Engineer: The target is the chaperone modulator CbpM from Alcaligenaceae: MKSMTVYSAVSVDDHAPVSVHELARLCDQQLEWVITLVHEGVLNLDLQGEPDKWVFESHYVGRARQVSRLQRDFDVNLEAAALMTDLMEEIRALRAQLGR

The starting minibinder is: DEEEDEREIRELIRRLRRARDFDEFIRVLRELYRVLRRLLRRRPPSGSRRSRIIRRVIRVLEFILELLALGRRLTERQQQRLIAFLDSQFAEDR

Predicted starting complex, target first:
């Protein structure tokens, strides 16, 4: 059985910002979880004003999704998941620098 | 003795919180890791709540130890998050 080859689009950085509601949906989390994420400094963002006015650039979306996955996969709280996300990013960067 | 193990763990967490410099912080952290690994090896029921907590903490510590082995330090925020996490896992009877 031959399937039609589907060309994947070249992956480009998506800088389309998302709302707090869209971020919660993308992370499979409640709105309150996103608000906590910001207030606890997990994203290293200092956002002002009403949550309904917040916008999140794509790299913060990726970071939030990783935090959510780690909470689920490792059964850890937000503090641990945020820490693990930071460490994983740093380890990956260092390994790339060292050719590993 | 489970109660003595708990006391040992809490003392190490207290020492992490009071560490005067990063070298002391890391020394205490490595000791905590060694203690938790020892306790996990000696516990018969692998599915117990206590074993799950210990394994969870060990996984977090392993990321930290790898970062340190690569020559990086924890930021103050990262240290605070670690201590908060440890307190949540081993806090006095709730």
């Amino acid at each position: 059985m031959k399937s039609m080859t589907v060309y994947s689009a070249v992956s480009v950085d998506d800088h389309a910002p998302v709302s707090v509601h869209e971020l919660a949906r993308l992370c499979d989390q409640q709105l309150e979880w996103v608000i906590t994420l910001v207030h606890e400094g997990v994203l290293n963002l200092d956002l002002q004003g009403e949550p309904d006015k917040w916008v999140f650039e794509s790299h913060y979306v990726g970071r939030a999704r990783q935090v959510s996955r780690l909470q689920r996969d490792f059964d850890v709280n937000l503090e641990a998941a945020a820490l693990m996300t930071d460490l994983m990013e740093e380890i990956r960067a260092l390994r790339a620098q060292l050719g590993r | 003795d489970e109660e003595e193990d708990e006391r040992e763990i809490r003392e190490l967490i207290r020492r992490l919180r009071r560490a005067r410099d990063f070298d002391e912080f890391i020394r205490v952290l490595r000791e905590l890791y060694r203690v938790l690994r020892r306790l996990l090896r000696r516990r018969p029921p692998s599915g117990s709540r206590r074993s799950r907590i210990i394994r969870r903490v060990i996984r977090v510590l392993e990321f930290i130890l790898e970062l340190l082995a690569l020559g990086r330090r924890l930021t103050e925020r990262q240290q605070q998050r670690l201590i908060a996490f440890l307190d949540s896992q081993f806090a006095e009877d709730r």

All structures and changes in binding here are computed, not measured.

The binder's Arg59, in helix 3, rests against target Phe74. Is Arg59Ala expected to keep, gain or lose binding?

Analyst: Likely to lose it, so the starting design remains the baseline. No reliable pose emerges, perhaps because alanine is too short to cover Phe74.

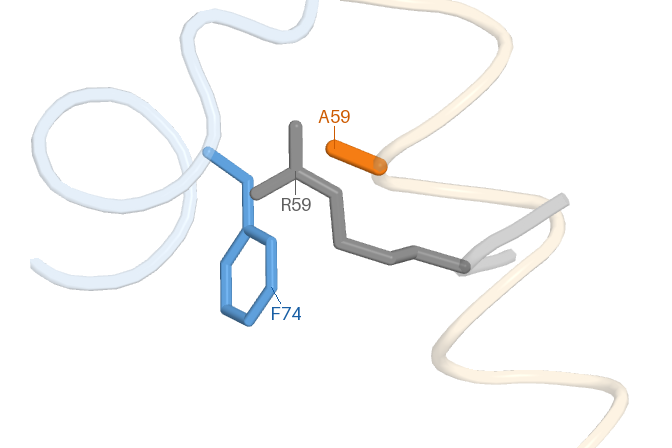
Arg59Ala beside target Phe74, with the old side chain gray, the new one orange and target residues blue. Here and below, any dashes link polar atoms that lie close in one sampled model; the text goes by what most predictions agree on, which may be fewer bonds.

Engineer: Binder Val28 has no consistent target contact, while loop residue Arg72 touches target Leu94. Is the binder worse after Val28Ile with Arg72Ile?

Analyst: No, it is predicted to bind better, and both edits enter the baseline. Ile28 still has no consistent contact, while Ile72 meets target Ile91. Binder Leu74 and Phe85 gain contacts as Ile64 and Glu66 lose some. A nonpolar partner may suit Ile91, but neither edit is isolated.

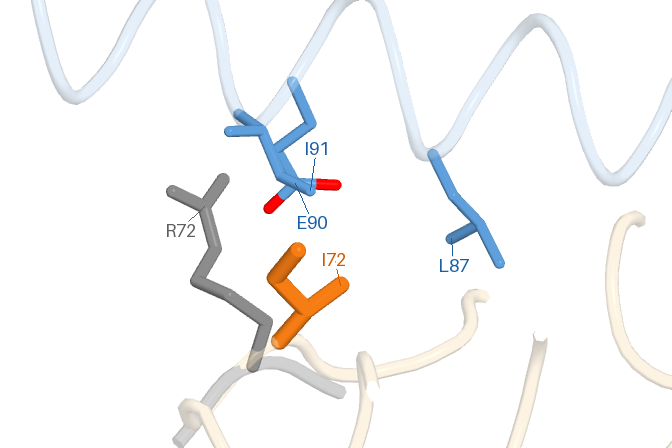
Arg72Ile near target Leu87, Glu90 and Ile91, with the old binder laid onto the new pose.

Engineer: Binder Arg59 touches target Phe74, and Phe85, in helix 4, covers target Val76 and Ala80. Does Arg59Phe with Phe85Val hurt or help?

Analyst: It hurts predicted binding greatly, leaving no dependable pose. Valine may underfill that nonpolar patch, though either edit could be responsible.

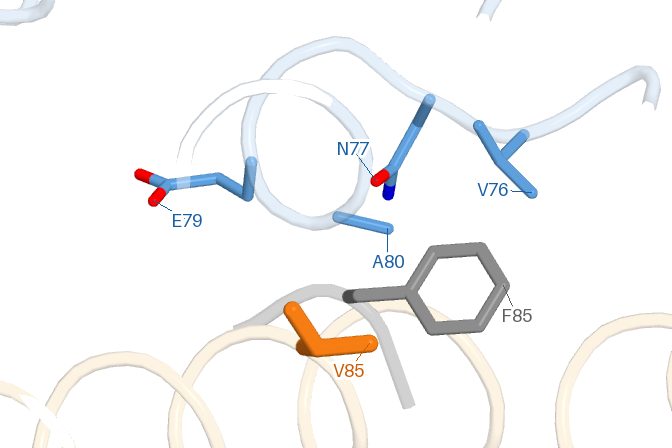
Phe85Val with target Val76, Asn77, Glu79 and Ala80.

Engineer: Binder Leu82, in helix 4, sits against target Leu83. Rate Leu82Val as positive, negative or null for affinity.

Analyst: Negative, the prediction says. Valine only grazes Leu83, suggesting that leucine's reach matters. Binder Arg81 also switches its salt bridge from target Glu79 to Asp86.

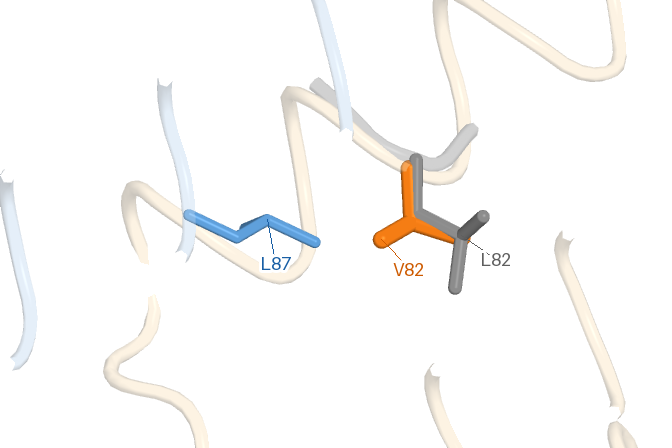
Leu82Val near target Leu87, with the old binder laid onto the new pose.

Engineer: Binder Gln78 and Leu82 both contact target Leu83. Is Gln78Ile with Leu82Ile worth pursuing?

Analyst: No, modelled binding is worse. The pose shifts: Ile78 meets target Leu87 and Glu90, Ile82 hardly reaches Leu83, and binder Arg56 loses its hold on target Asp75. Like valine, isoleucine branches near the backbone and may fit position 82 poorly, but the edits' effects cannot be separated.

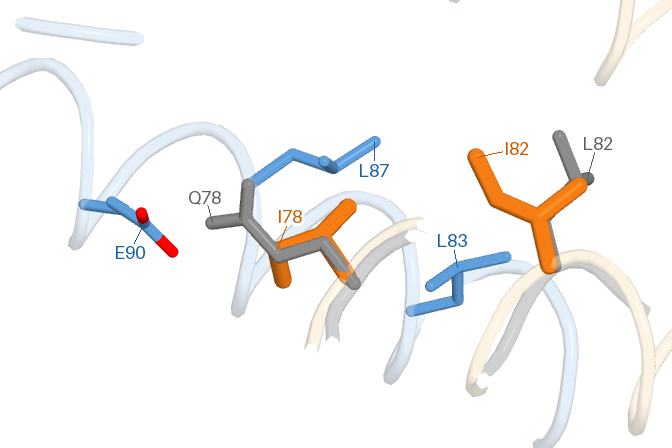
Gln78Ile and Leu82Ile with target Leu83, Leu87 and Glu90, the old binder laid onto the new pose.

Engineer: In helix 4, binder Arg77 hydrogen-bonds to the backbone of target Gly41, and Phe85 covers target Val76 and Ala80. Would dropping Arg77Tyr with Phe85Tyr mean missing a better binder?

Analyst: No, predicted binding declines sharply. Without a trustworthy pose, the contacts cannot say which tyrosine matters.

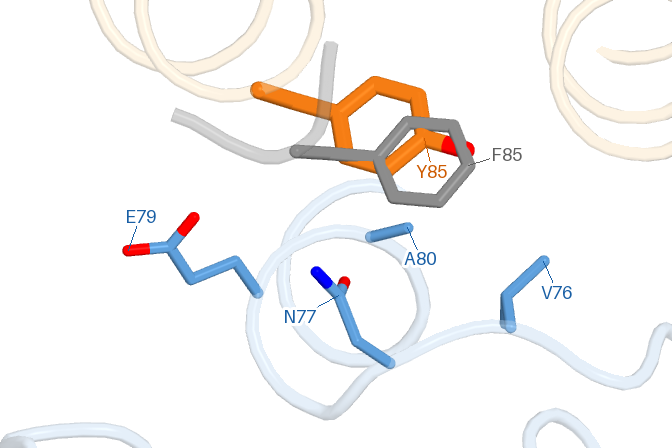
Phe85Tyr with target Val76, Asn77, Glu79 and Ala80.

Engineer: Binder Arg81, in helix 4, forms a salt bridge with target Glu79, hydrogen-bonds to Gly41's backbone and touches Ala82 and Leu83. Should Arg81Leu keep, gain or lose binding?

Analyst: It is expected to lose binding. Only the Leu83 contact survives, and the missing polar bonds, which leucine's side chain cannot make, probably explain the loss.

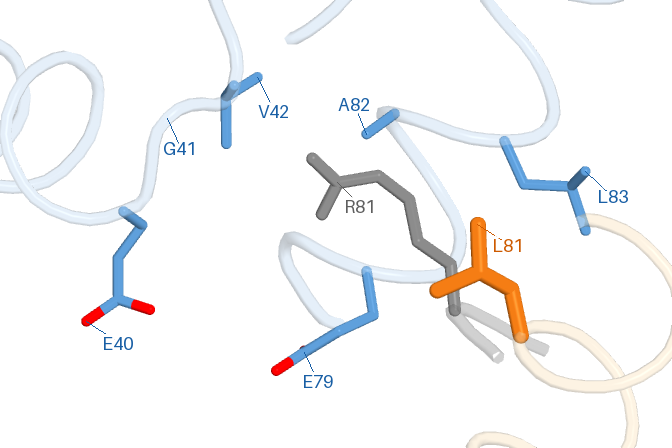
Arg81Leu with target Glu40, Gly41, Val42, Glu79, Ala82 and Leu83.

Engineer: Binder Arg59 touches target Phe74, and Gln78 touches target Leu83. Is Arg59Leu with Gln78Ile worse than the baseline?

Analyst: Yes, far worse by prediction. The binder's placement becomes uncertain, so the cause is unresolved.

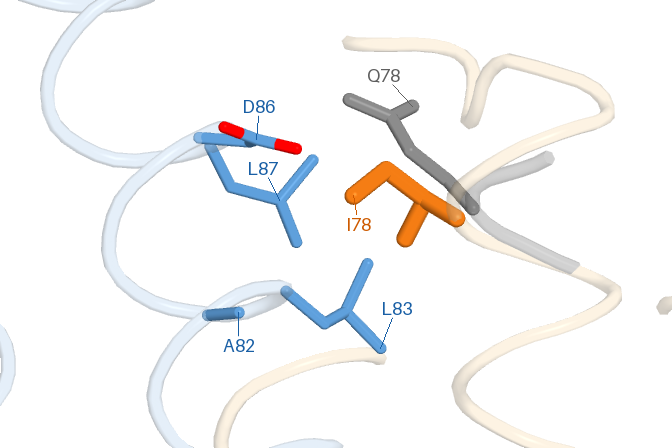
Gln78Ile with target Ala82, Leu83, Asp86 and Leu87, the variant laid onto the earlier pose.

Engineer: Binder Phe85 covers target Val76 and Ala80, and Ser88, a turn along, hydrogen-bonds to target Asn77. Does Phe85Tyr with Ser88Ile hurt or help?

Analyst: It hurts computed binding. Tyr85 keeps both contacts, but Ile88 merely brushes Asn77. Losing serine's hydrogen bond is a plausible cause, though tyrosine's added hydroxyl may also cost something.

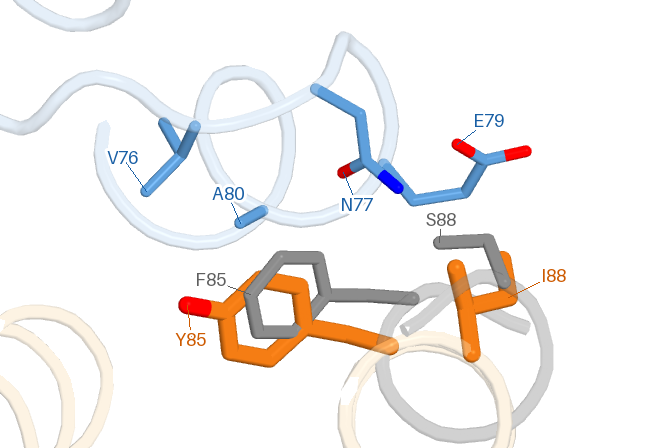
Phe85Tyr and Ser88Ile with target Val76, Asn77, Glu79 and Ala80.

Engineer: Starting from those same contacts, how would you rate Phe85Leu with Ser88Asn for affinity?

Analyst: Strongly negative in the prediction, with no credible pose. The site may need the aromatic ring, the small serine or both.

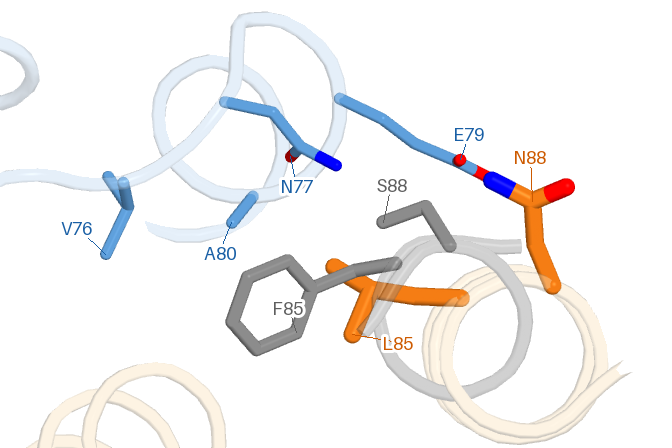
Phe85Leu and Ser88Asn with target Val76, Asn77, Glu79 and Ala80.

Engineer: In helix 3, binder Arg59 touches target Phe74, and Ile64 grazes target Leu83 and Leu87. Is Arg59Thr with Ile64Val worth pursuing?

Analyst: Yes, it is predicted to bind better, and both edits join the baseline. Thr59 still meets Phe74, so that contact does not require arginine, and Val64 grazes the same leucines. These unchanged contacts do not explain the gain.

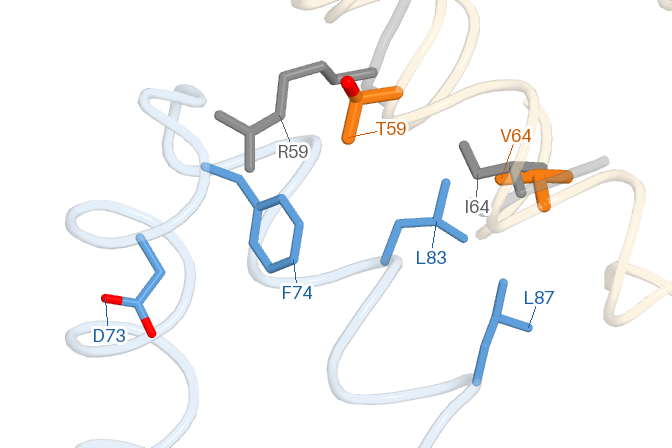
Arg59Thr and Ile64Val with target Asp73, Phe74, Leu83 and Leu87.

Engineer: Binder Val64 skims those target leucines, and Arg77 now only brushes target Gly41. Would skipping Val64Ile with Arg77Glu mean missing a better binder?

Analyst: No, expected binding falls steeply, and no reliable pose remains. Glutamate may be repelled by acidic target residues such as Glu40, but the return to isoleucine could contribute.

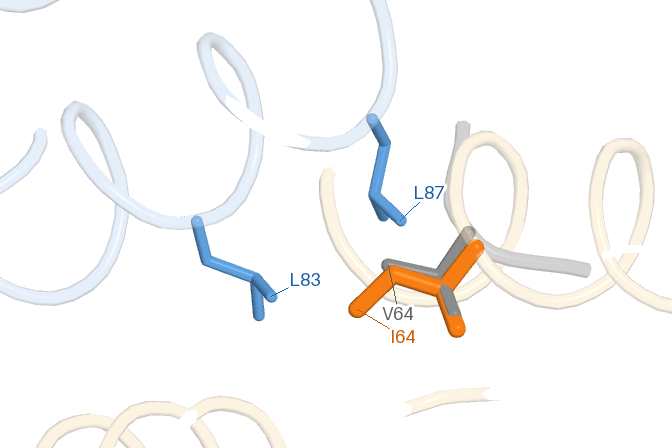
Val64Ile with target Leu83 and Leu87.

Engineer: Binder Leu67, in helix 3, lies against target Leu87. Is Leu67Ala expected to keep, gain or lose binding?

Analyst: It is expected to gain, and becomes the baseline. Ala67 still contacts Leu87, and binder Phe63 now reaches target Phe74. Less bulk may let the helix settle more comfortably.

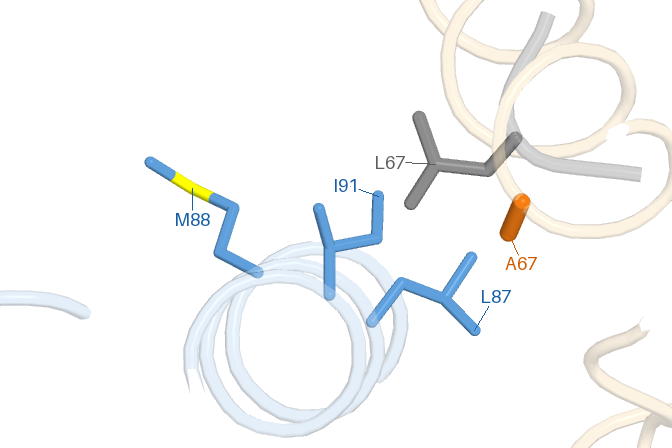
Leu67Ala with target Leu87, Met88 and Ile91.

Engineer: Binder Phe63, in helix 3, contacts target Phe74, Met84 and Met88. Is the binder worse after Phe63Val?

Analyst: No, modelled binding is about the same, and the baseline keeps Phe63. Valine retains both methionines and trades Phe74 for target Leu87. New contacts from binder Glu66 and Ile72 to target Ile91 and Leu94, respectively, may offset the lost ring.

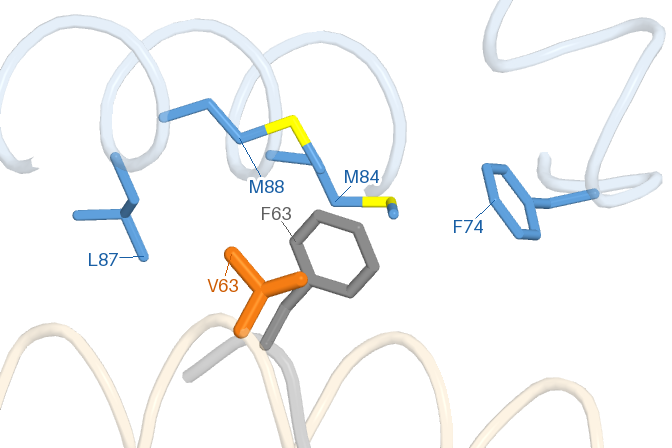
Phe63Val with target Phe74, Met84, Leu87 and Met88.

Engineer: Binder Gln78 touches target Leu83 and now hydrogen-bonds to Asp86 and Glu90. Does Gln78Tyr hurt or help?

Analyst: It hurts predicted binding. Tyrosine touches all three plus target Leu87, but hydrogen-bonds only to Glu90. Extra packing apparently cannot replace an amide that bonds to both acids.

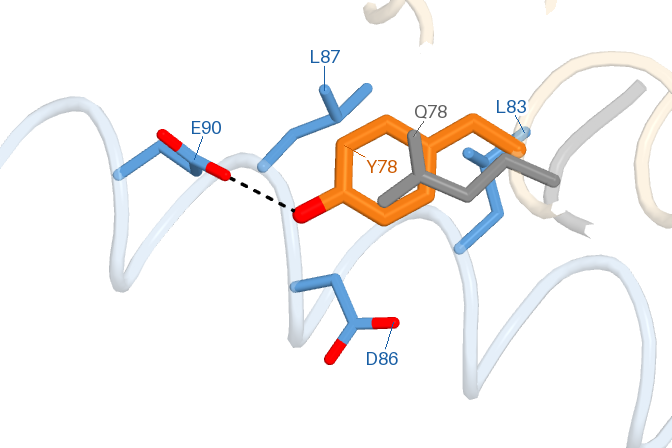
Gln78Tyr with target Leu83, Asp86, Leu87 and Glu90.

Engineer: Binder Ile72 rests on target Glu90 and Ile91, while Gln78 bridges those two acids. Rate Ile72His with Gln78His for affinity.

Analyst: Negative, as computed. His72 hydrogen-bonds to Glu90 but leaves Ile91, while His78 keeps target Leu83 and bonds only to Asp86. Either the lost nonpolar contact or the broken bridge could account for it.

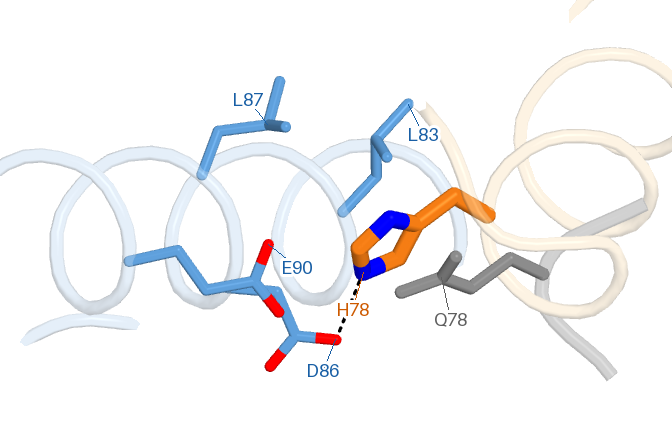
Gln78His with target Leu83, Asp86, Leu87 and Glu90.

Engineer: Binder Arg56, in helix 3, touches target Asp75 and Val76, with a salt bridge to Asp75 and a hydrogen bond to its backbone. Is Arg56Glu worth pursuing?

Analyst: No, it is predicted to bind worse. Glutamate keeps the Val76 contact but loses both bonds and puts negative charge beside Asp75, probably turning attraction into repulsion.

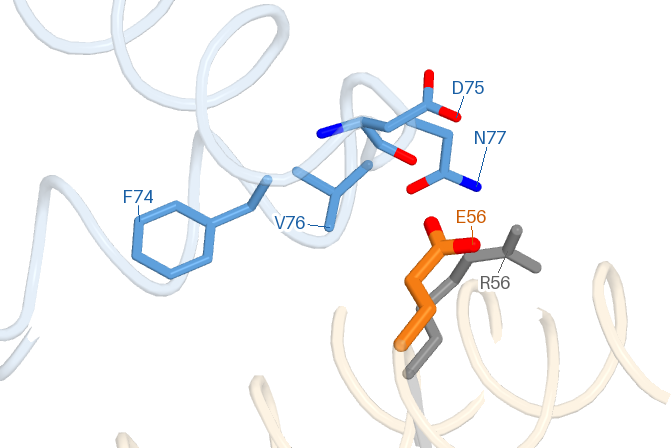
Arg56Glu with target Phe74, Asp75, Val76 and Asn77.

Engineer: Binder Leu70, late in helix 3, touches target Ile91. Would dropping Leu70Ser mean missing a better binder?

Analyst: No, expected binding is about the same, so the baseline stays. Serine only skims target Leu94, suggesting that leucine's contact is dispensable.

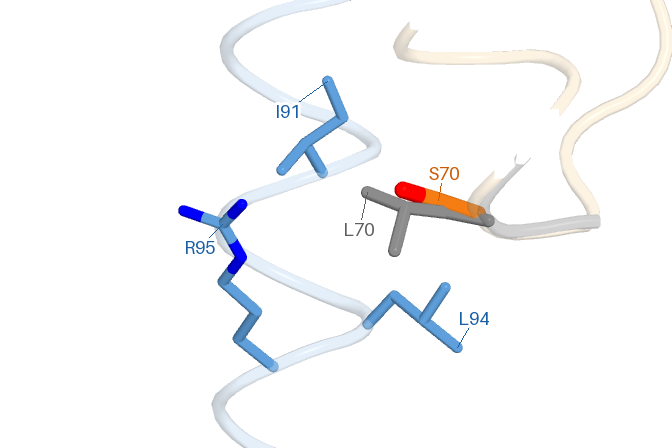
Leu70Ser with target Ile91, Leu94 and Arg95.

Engineer: Which design is best overall?

Analyst: The one carrying Val28Ile, Arg59Thr, Ile64Val, Leu67Ala and Arg72Ile. It has a confidently modelled interface and is predicted to bind far better than the start.

Its sequence is: DEEEDEREIRELIRRLRRARDFDEFIRILRELYRVLRRLLRRRPPSGSRRSRIIRRVITVLEFVLEALALGIRLTERQQQRLIAFLDSQFAEDR

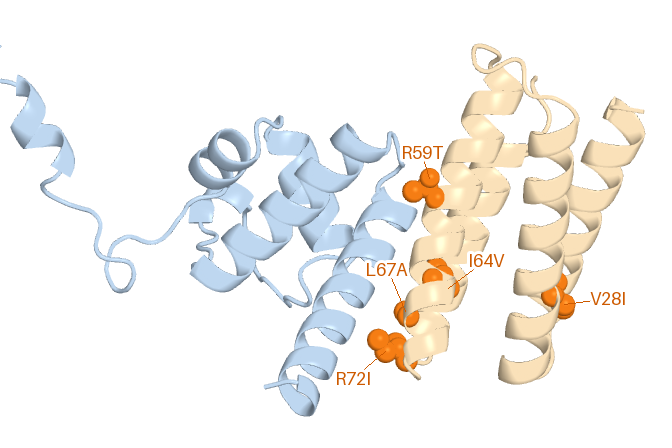
The whole final complex, with the target pale blue, the binder pale orange and side chains that differ from the start as orange spheres.

Engineer: What does this target want from a binder?

Analyst: The predictions favor nonpolar contacts along helices 3 and 4, bordered by polar partners for the target's acids. Binder Arg56 pairs with target Asp75, Arg81 with target Glu79, and Gln78 with target Asp86 and Glu90. Binder Leu82 supplies the reach to target Leu83.

On evidence from paired edits only, they also favor binder Phe85 over target Val76 and Ala80, a small hydrogen-bonding Ser88 by target Asn77, Arg77 near target Glu40, and a nonpolar Ile72 against target Ile91.

Helix 3 does well with compact side chains: Ala67 facing target Leu87, and Thr59 and Val64 together. Position 63 tolerates valine, and 70 tolerates serine.

In the binder, the predictions argue against glutamate at 56 and possibly 77, alanine at 59, leucine at 81, valine at 82, and replacements at 78 that give up glutamine's bridge between the acids.